A minibinder for an HK97 gp10 family phage protein

The target is a bacterial HK97 gp10 family phage protein, possibly a single domain of it.

Target sequence: MGSRPFSKTYDYLNIDESIIPELRTIVKNNGVQLVQGAQKRSPVDTGALRRSIRLSLENGNLKAVVKTNVPYAKFVEYGTIRQKAQPYMRPSFRVQKAKFIRDIKNAIGVKKKGG

The site comprises a strand from Leu62 to Lys67, helical surfaces bearing Leu34, Tyr72, Phe75, Met89, Phe93 and Phe100, and a loop from Thr80 to Gln83. The binder has 70 residues.

Starting design: DNSQTLEITPNGINFPPPPKEGQPEGLSDKEYKKYYKKYFKDMKKLSKLSPEEKKEFEKFEKATLEGYEQ

Computed backbone of the complex, before any changes:
Amino acid sequence: MGSRPFSKTYDYLNIDESIIPELRTIVKNNGVQLVQGAQKRSPVDTGALRRSIRLSLENGNLKAVVKTNVPYAKFVEYGTIRQKAQPYMRPSFRVQKAKFIRDIKNAIGVKKKGG
Amino acid sequence: DNSQTLEITPNGINFPPPPKEGQPEGLSDKEYKKYYKKYFKDMKKLSKLSPEEKKEFEKFEKATLEGYEQ
Repeated sequence: MGSRPFSKTYDYLNIDESIIPELRTIVKNNGVQLVQGAQKRSPVDTGALRRSIRLSLENGNLKAVVKTNVPYAKFVEYGTIRQKAQPYMRPSFRVQKAKFIRDIKNAIGVKKKGG
Repeated sequence: DNSQTLEITPNGINFPPPPKEGQPEGLSDKEYKKYYKKYFKDMKKLSKLSPEEKKEFEKFEKATLEGYEQ
């Protein structure tokens, strides 16, 4: 008996292929909402930063990346030792993560309701 | 850059942590000023900035370095 048997059963969120289009829609919609939230929270005097906040959909639209590439973005978000932070991305992500989890759970667990 | 990710993977929902700011800790004010001077100099060299982006960048650079004047 060389190696132990290893279970190959993975709990893939119990995703049936039939709900994958709905999951893609949930990812996209939450990505769009995250962009909107981050833009709303960005400081009013940072128009270039606000306009640079963009959505990228990857991994067959099962991955939403919201990012900005202006080089001062992190100083706005985190501040420095002497500049007060004005976070826009992290608080938006926190709110959107909670909604994203709820949307996913609703899509997967929709059959709990008897009718 | 500053990014956040919402992702579905075979092992569940993946929420990578926010990017950490790589600022050093425990420095004197003089050492922090030197650190930020170098950082802003390097970023100006490496970035292609629109005129609006440059104005915003220089605003944050000035505010940062003035915090260490005195």

All structures and binding effects here are computed, and however reasonable they look, none has been measured. Each step mutates the baseline, the best design so far. Mutated residues belong to the binder, and the partners they touch belong to the target.

Step 1. L6I + N14R + E53Q alters both binder strands and the second helix. The starting design has no reliable pose, so the old contacts are unknown. When these mutations are applied, predicted binding strengthens, and the variant becomes the baseline. Ile6 rests on target Leu34 and Phe93 and forms a backbone hydrogen bond with Val66. Gln53 meets Ala48 and Val70, while Arg14 only grazes Phe93. A β-branched isoleucine may favor strand pairing, but its share of the gain is not isolated.

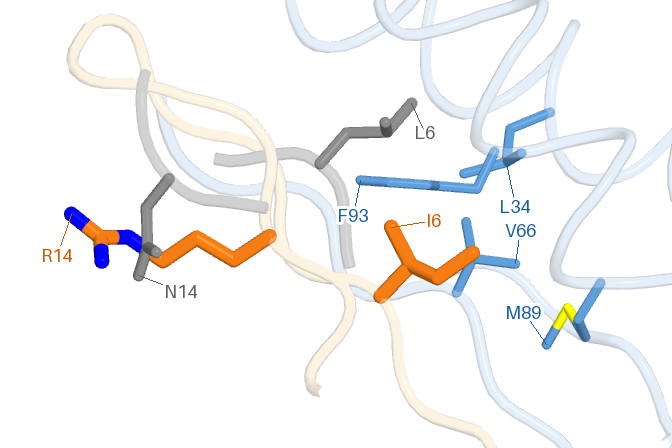
L6I and N14R near target Leu34, Val66 and Phe93, with the old binder laid onto the new pose, old side chains gray, new ones orange and target residues blue. Here and below, any dashes link polar atoms that lie close in one sampled model; the text goes by what most predictions agree on, which may be fewer bonds.

Step 2. E7D + G22S changes strand residue Glu7, which lies against target Lys63, and loop residue Gly22, which brushes Lys74. The model reports essentially unaltered binding, and the baseline stays. Both contacts persist, suggesting that the length of the acid matters little.

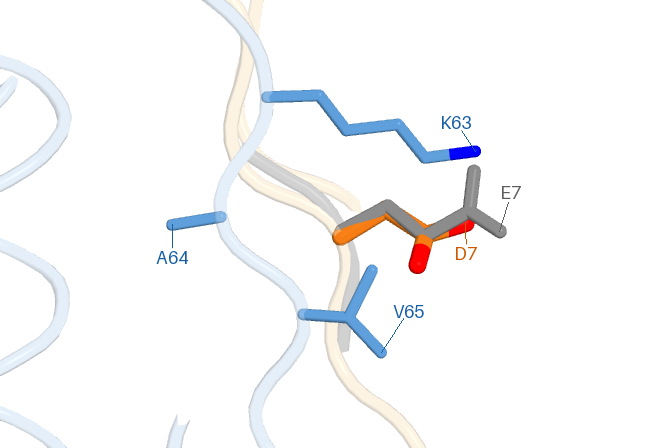
E7D beside target Lys63, Ala64 and Val65.

Step 3. Q4T + T5D changes the N-terminal loop. Gln4 hydrogen-bonds to target Glu77 and touches Thr68, Ala73, Lys74 and Met89, while Thr5 contacts Lys67. If the pair is introduced, the predicted verdict is no real change, so it is not kept. Thr4 retains only Glu77 and Met89, without the hydrogen bond, and Asp5 adds Val65. New contacts from binder Ser3 and Pro19 to target Tyr78 may offset the losses.

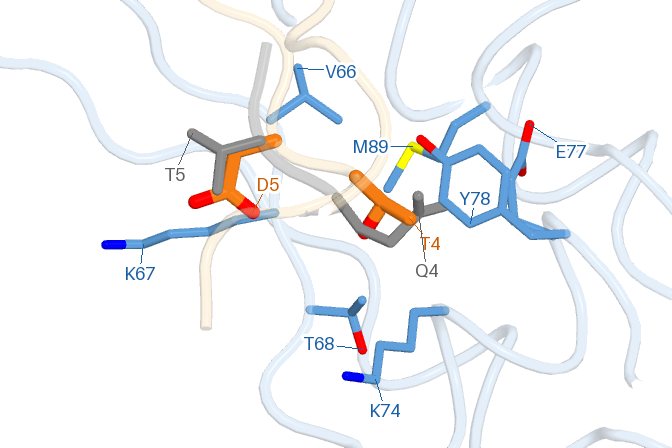
Q4T and T5D near target Lys67, Glu77 and Met89.

Step 4. F15N + Y68R replaces two aromatics. Phe15, in a loop, packs against target Met89, Arg90 and Phe93; Tyr68, in the second helix, leans on Ile81 and Arg82. Relative to the baseline, the variant is predicted to bind far worse and is dropped. No dependable pose remains. Asparagine would cover a hydrophobic patch poorly and arginine could repel Arg82, so either might be responsible.

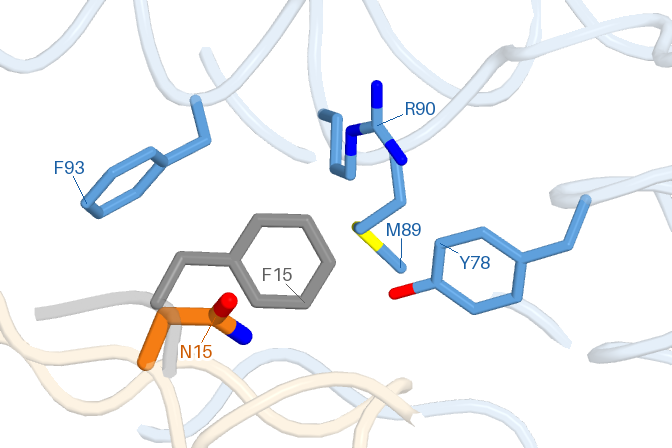
F15N with target Met89, Arg90 and Phe93.

Step 5. F15Y + E52D revisits Phe15 on that patch and shortens helical Glu52, which touches target Ala48 and forms a salt bridge with Arg51. According to the prediction, the binder holds the target no better or worse, and the baseline stands. Tyr15 keeps the packing and hydrogen-bonds to Tyr78, while Asp52 keeps the salt bridge. Preserving the ring and the charge appears sufficient.

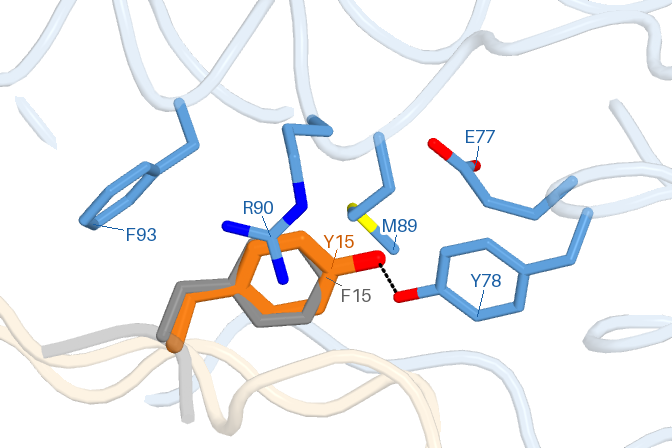
F15Y with target Tyr78, Met89, Arg90 and Phe93.

Step 6. F57L + T64F + E66K falls within the second helix. Phe57 touches target Tyr72, Thr64 touches Thr80, and Glu66 has no lasting partner. This variant roughly keeps its predicted affinity and is not adopted. Leu57 adds Pro71, and Phe64 spreads across Phe75, Thr80 and Gln83. Binder Glu52 and Gln53 leave target Ala48, and binder Tyr36 leaves Thr80, perhaps cancelling the benefit.

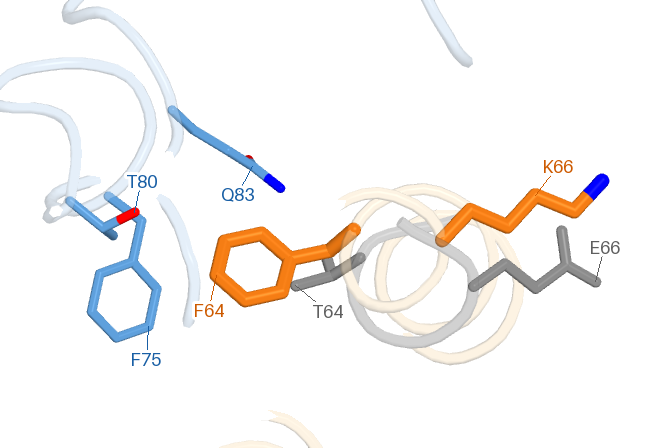
T64F and E66K with target Phe75, Thr80 and Gln83, the old binder laid onto the new pose.

Step 7. F60Y + Y68F adds one hydroxyl and removes another. Helical Phe60 sits on target Tyr72, Phe75 and Gln83, and Tyr68 on Ile81 and Arg82. When both are applied, modelled binding should persist about unchanged, leaving the baseline in place. Tyr60 trades Tyr72 for Val76 and hydrogen-bonds to the Phe75 backbone; Phe68 keeps its partners. The rings seem to matter more than the hydroxyls.

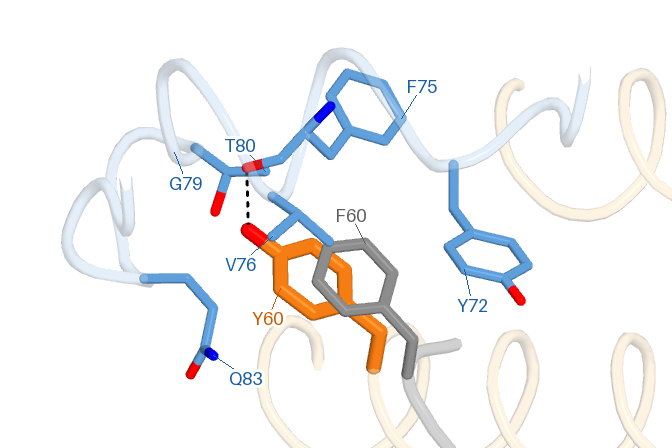
F60Y among target Tyr72, Phe75, Val76 and Gln83.

Step 8. Q4F + T5F puts rings where Gln4 bonds to target Glu77 and Thr5 meets Lys67. The model output is impaired binding, and the pair is discarded. The pose becomes uncertain. Since smaller polar residues are tolerated in step 3, two bulky hydrophobes may fit badly along this charged edge.

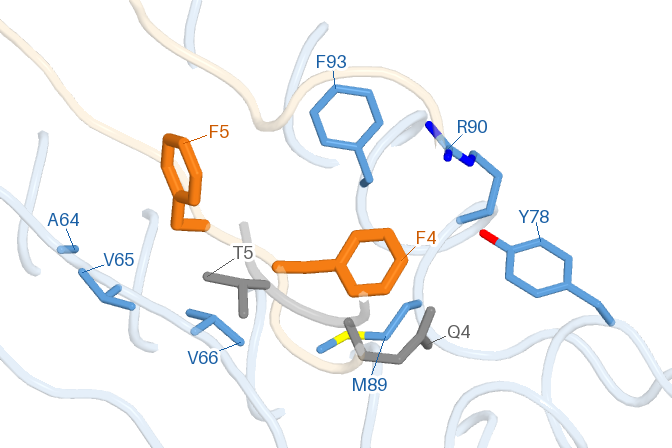
Q4F and T5F with target Val65, Val66 and Met89, the variant laid onto the earlier design's pose.

Step 9. I8V + F15L + F40V shrinks three hydrophobes. Strand residue Ile8 contacts target Val27, Asn30, Ala64 and Phe100, Phe15 covers Met89 and Phe93, and Phe40 in the first helix meets Phe75. If all three are introduced, the expected verdict is severe impairment, so the baseline remains. The binder has no settled placement, plausibly because several patches are underfilled at once.

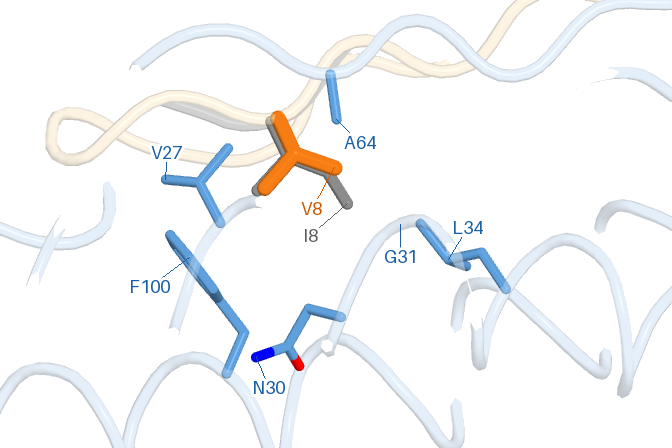
I8V with target Val27, Asn30, Ala64 and Phe100.

Step 10. G12K + F15I changes Gly12, which skims target Phe100 from the second strand, and Phe15 on the Met89 patch. Relative to the baseline, the variant is expected to bind much worse and is set aside. No trustworthy pose emerges. The lost ring is one candidate cause; another is that the hairpin needs glycine's small size or backbone freedom.

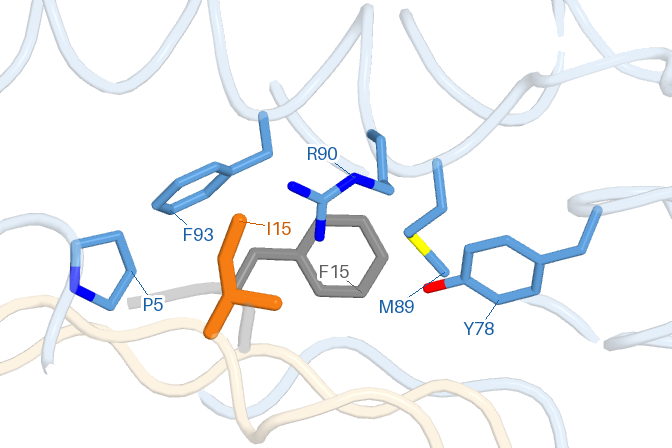
F15I near target Met89, Arg90 and Phe93.

Step 11. I8M + E56D changes Ile8, beside target Val27 and Phe100, and helical Glu56, which hydrogen-bonds to Tyr72 and the backbone of Gly47, Ala48 and Leu49. By the prediction, the binder's hold is about the same, and neither mutation is kept. Met8 swaps Val27 for Leu34 and retains backbone pairing with Ala64. Asp56 keeps only the Ala48 hydrogen bond, which may be enough here.

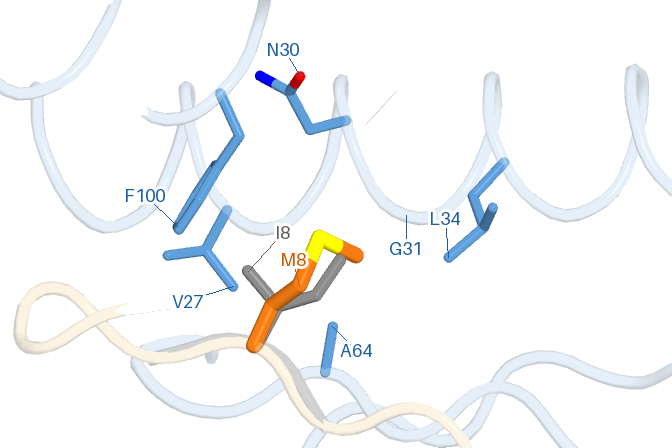
I8M among target Val27, Leu34, Ala64 and Phe100.

Step 12. Q4E + G12I replaces Gln4, bonded to target Glu77, and Gly12, at the edge of Phe100. The variant loses much of its predicted affinity and is dropped. Its pose is unresolved. Glu4 could repel Glu77, though this is also another steep loss involving a side chain at binder position 12.

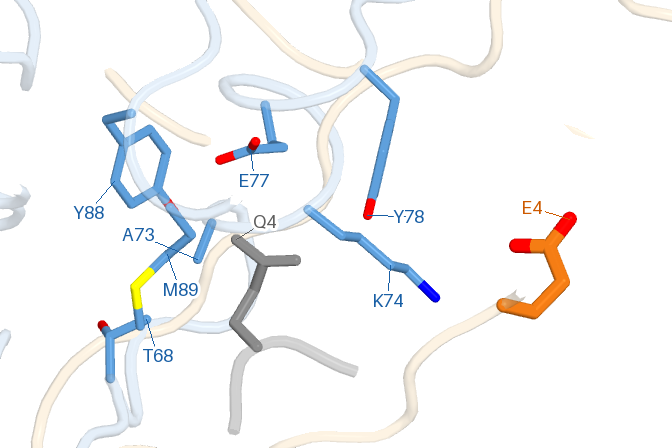
Q4E near target Lys74 and Glu77, the variant laid onto the earlier design's pose.

Step 13. P17S + S47T + E56A changes loop residues Pro17 and Ser47, which lightly touch target Arg90 and Pro71 respectively, and Glu56 with its bonds around Ala48. When these are applied, computed binding weakens, and the baseline holds. Ser17 grazes Tyr78 and Thr47 settles on Pro71, but Ala56 scarcely reaches Ala48 or Tyr72. Losing the carboxylate is a likely cost, as is the lost bond from binder Pro16's backbone to target Arg90.

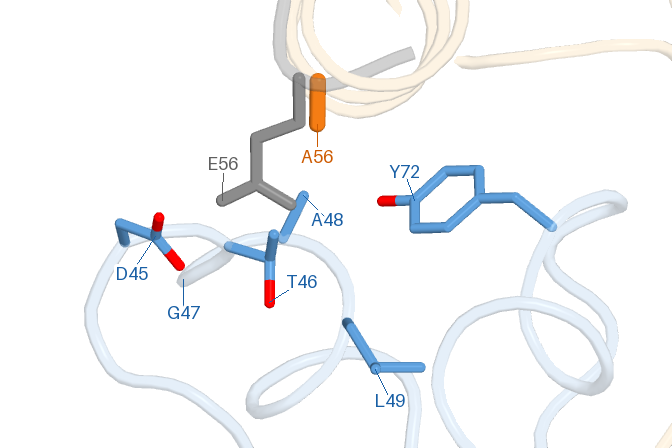
E56A with target Gly47, Ala48, Leu49 and Tyr72.

Step 14. P10V + E56N replaces Pro10, which nestles against target Leu23, Val27 and Leu62 from the hairpin turn, and Glu56 beside Ala48. The model returns greatly impaired binding, so the pair is discarded. No pose is dependable. Valine may loosen the turn, and neutral asparagine may engage the target backbone less well than an acid.

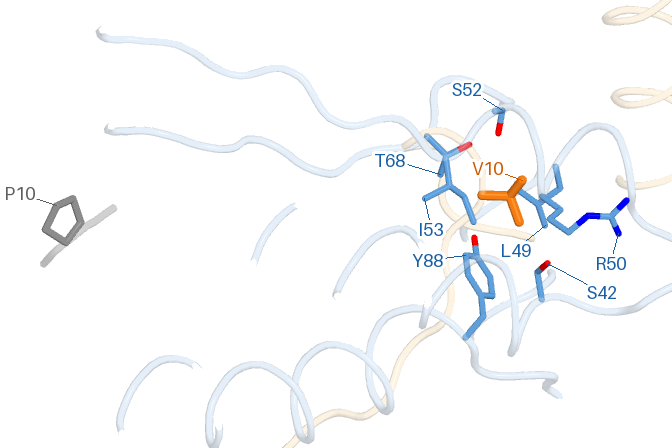
P10V with target Leu49, Arg50 and Ile53, the variant laid onto the earlier design's pose.

Step 15. Y39Q + E56D + T64F spans both helices. Tyr39 touches target Phe75 and bonds to the Pro71 backbone, Glu56 bonds around Ala48, and Thr64 touches Thr80. If the three are introduced, the predicted verdict is improvement, giving a new baseline. Gln39 leaves the interface and Asp56 merely touches Ala48, but Phe64 covers Phe75, Thr80 and Gln83. Binder Met43 reaches Phe75, and binder Gln53 and Tyr68 hydrogen-bond to Asn69 and Thr80 respectively. Repacking around Phe75 may explain the gain, although E56D and T64F each appeared in neutral combinations earlier.

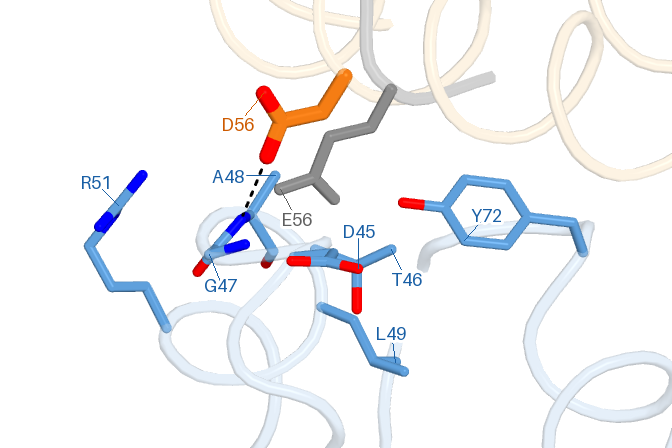
E56D near target Gly47, Ala48 and Tyr72.

Step 16. F57L + G67L changes helical Phe57, on target Pro71 and Tyr72, and Gly67, which hardly reaches Arg82. Relative to the baseline, the variant is predicted to bind better, and both mutations carry forward. Leu57 keeps Pro71, Leu67 lies along Arg82 and Gln83, and binder Asp56 gains a hydrogen bond to target Tyr72. Leucine at 67 plausibly fills empty space and steadies the helix, though it is not tested alone.

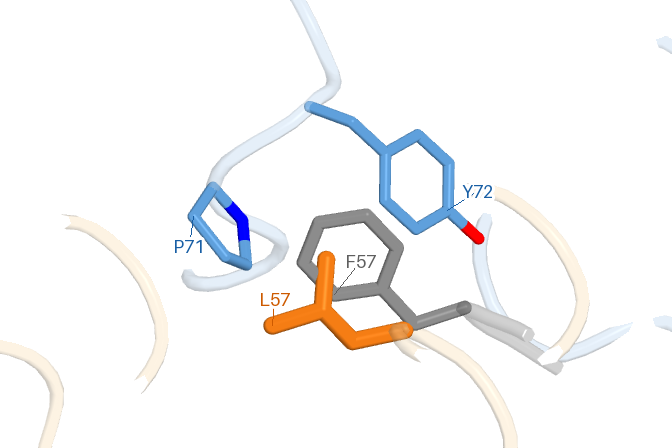
F57L beside target Pro71 and Tyr72.

Step 17. E7Y + E66K replaces Glu7, against target Lys63, and Glu66, which has no stable partner. According to the prediction, the binder holds the target better, and this becomes the baseline. Tyr7 rests on Val65, Lys66 stays clear, and binder Gln53 regains its bond to target Asn69, lost in step 16. Tyrosine suits a strand and may shield the valine, but an indirect effect of Lys66 remains possible.

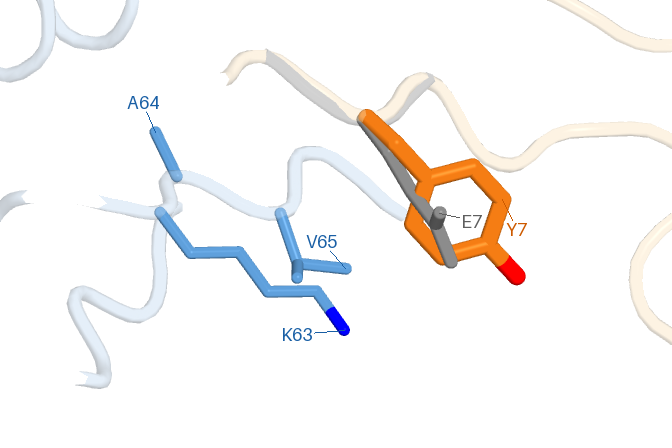
E7Y with target Lys63, Ala64 and Val65.

Step 18. I6W + F15V changes neighbors in space: Ile6 contacts target Leu34, Met89 and Phe93, and Phe15 contacts Met89, Arg90 and Phe93. The variant is predicted to lose affinity sharply and is not kept. Trp6 still pairs with Val66 but packs only against Met89, Val15 reaches only Phe93, and binder Gln4 loses Ala73, Lys74 and Glu77. Moving the bulk between these positions apparently spoils the fit.

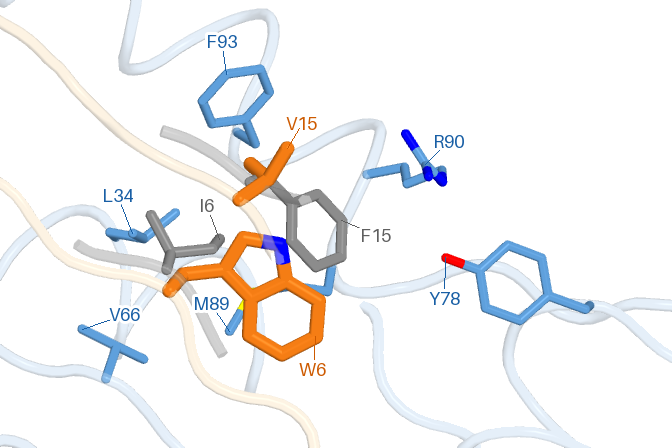
I6W and F15V with target Leu34, Val66, Met89 and Phe93.

Step 19. T9R + N11L changes strand residue Thr9, on target Lys63, and turn residue Asn11, which touches target Thr9 and Tyr10 and bonds to the former's backbone. When both are applied, predicted binding weakens greatly, and the baseline stays. Arg9 barely meets Lys63, perhaps through charge repulsion. Leu11 shifts to Asn30, Leu34, Phe93, Gln96 and Phe100, suggesting a displaced hairpin that the added packing does not make up for.

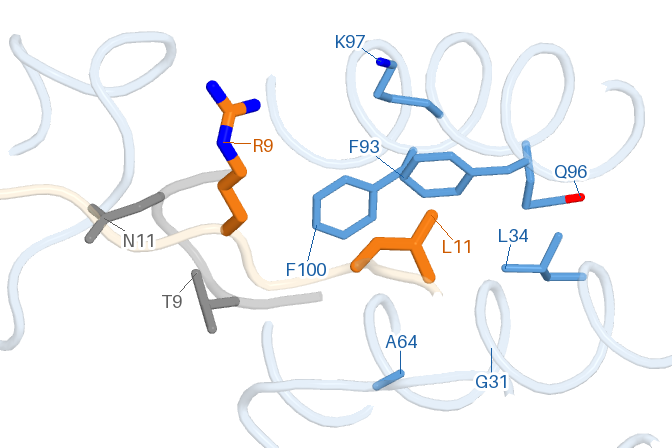
N11L and T9R with target Leu34, Phe93 and Phe100, the old binder laid onto the new pose.

The best design comes from step 17 and carries L6I + E7Y + N14R + Y39Q + E53Q + E56D + F57L + T64F + E66K + G67L. It is predicted to bind far better than the start, with a confidently modelled interface.

Final design: DNSQTIYITPNGIRFPPPPKEGQPEGLSDKEYKKYYKKQFKDMKKLSKLSPEQKKDLEKFEKAFLKLYEQ

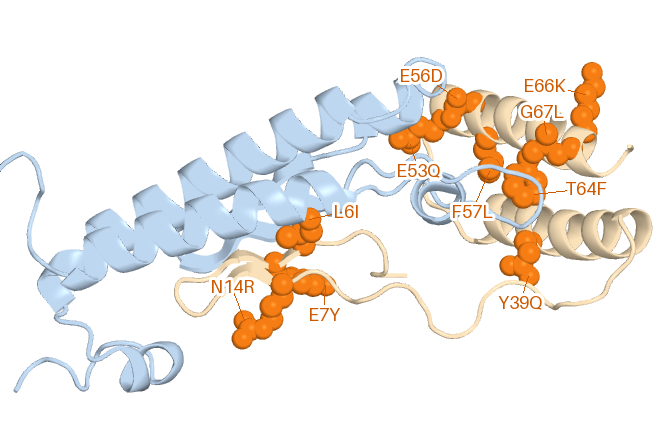
The whole final complex, target pale blue and binder pale orange, with side chains that differ from the start as orange spheres.

The predictions favor a binder strand paired with target Ala64 and Val66, with isoleucine at binder position 6, isoleucine or methionine at 8, and Ile13 covering the surface formed by target Leu34, Phe93 and Phe100. They favor Tyr7 over target Val65, and phenylalanine or tyrosine at 15 against Met89, Arg90 and Phe93. On the helical side, they favor binder Phe40, Met43, Leu57, Phe60 and Phe64 around target Pro71, Tyr72 and Phe75, an acid at 56 near Ala48 and Tyr72, and Leu67 with an aromatic at 68 along the Arg82 loop.

The changes to avoid all come from combined mutations, so individual blame is tentative. They are removing the ring at 15, removing the acid at 56, enlarging Ile6 to tryptophan, placing an acid at 4 or rings at 4 and 5, and disturbing the binder's hairpin from Thr9 through Gly12.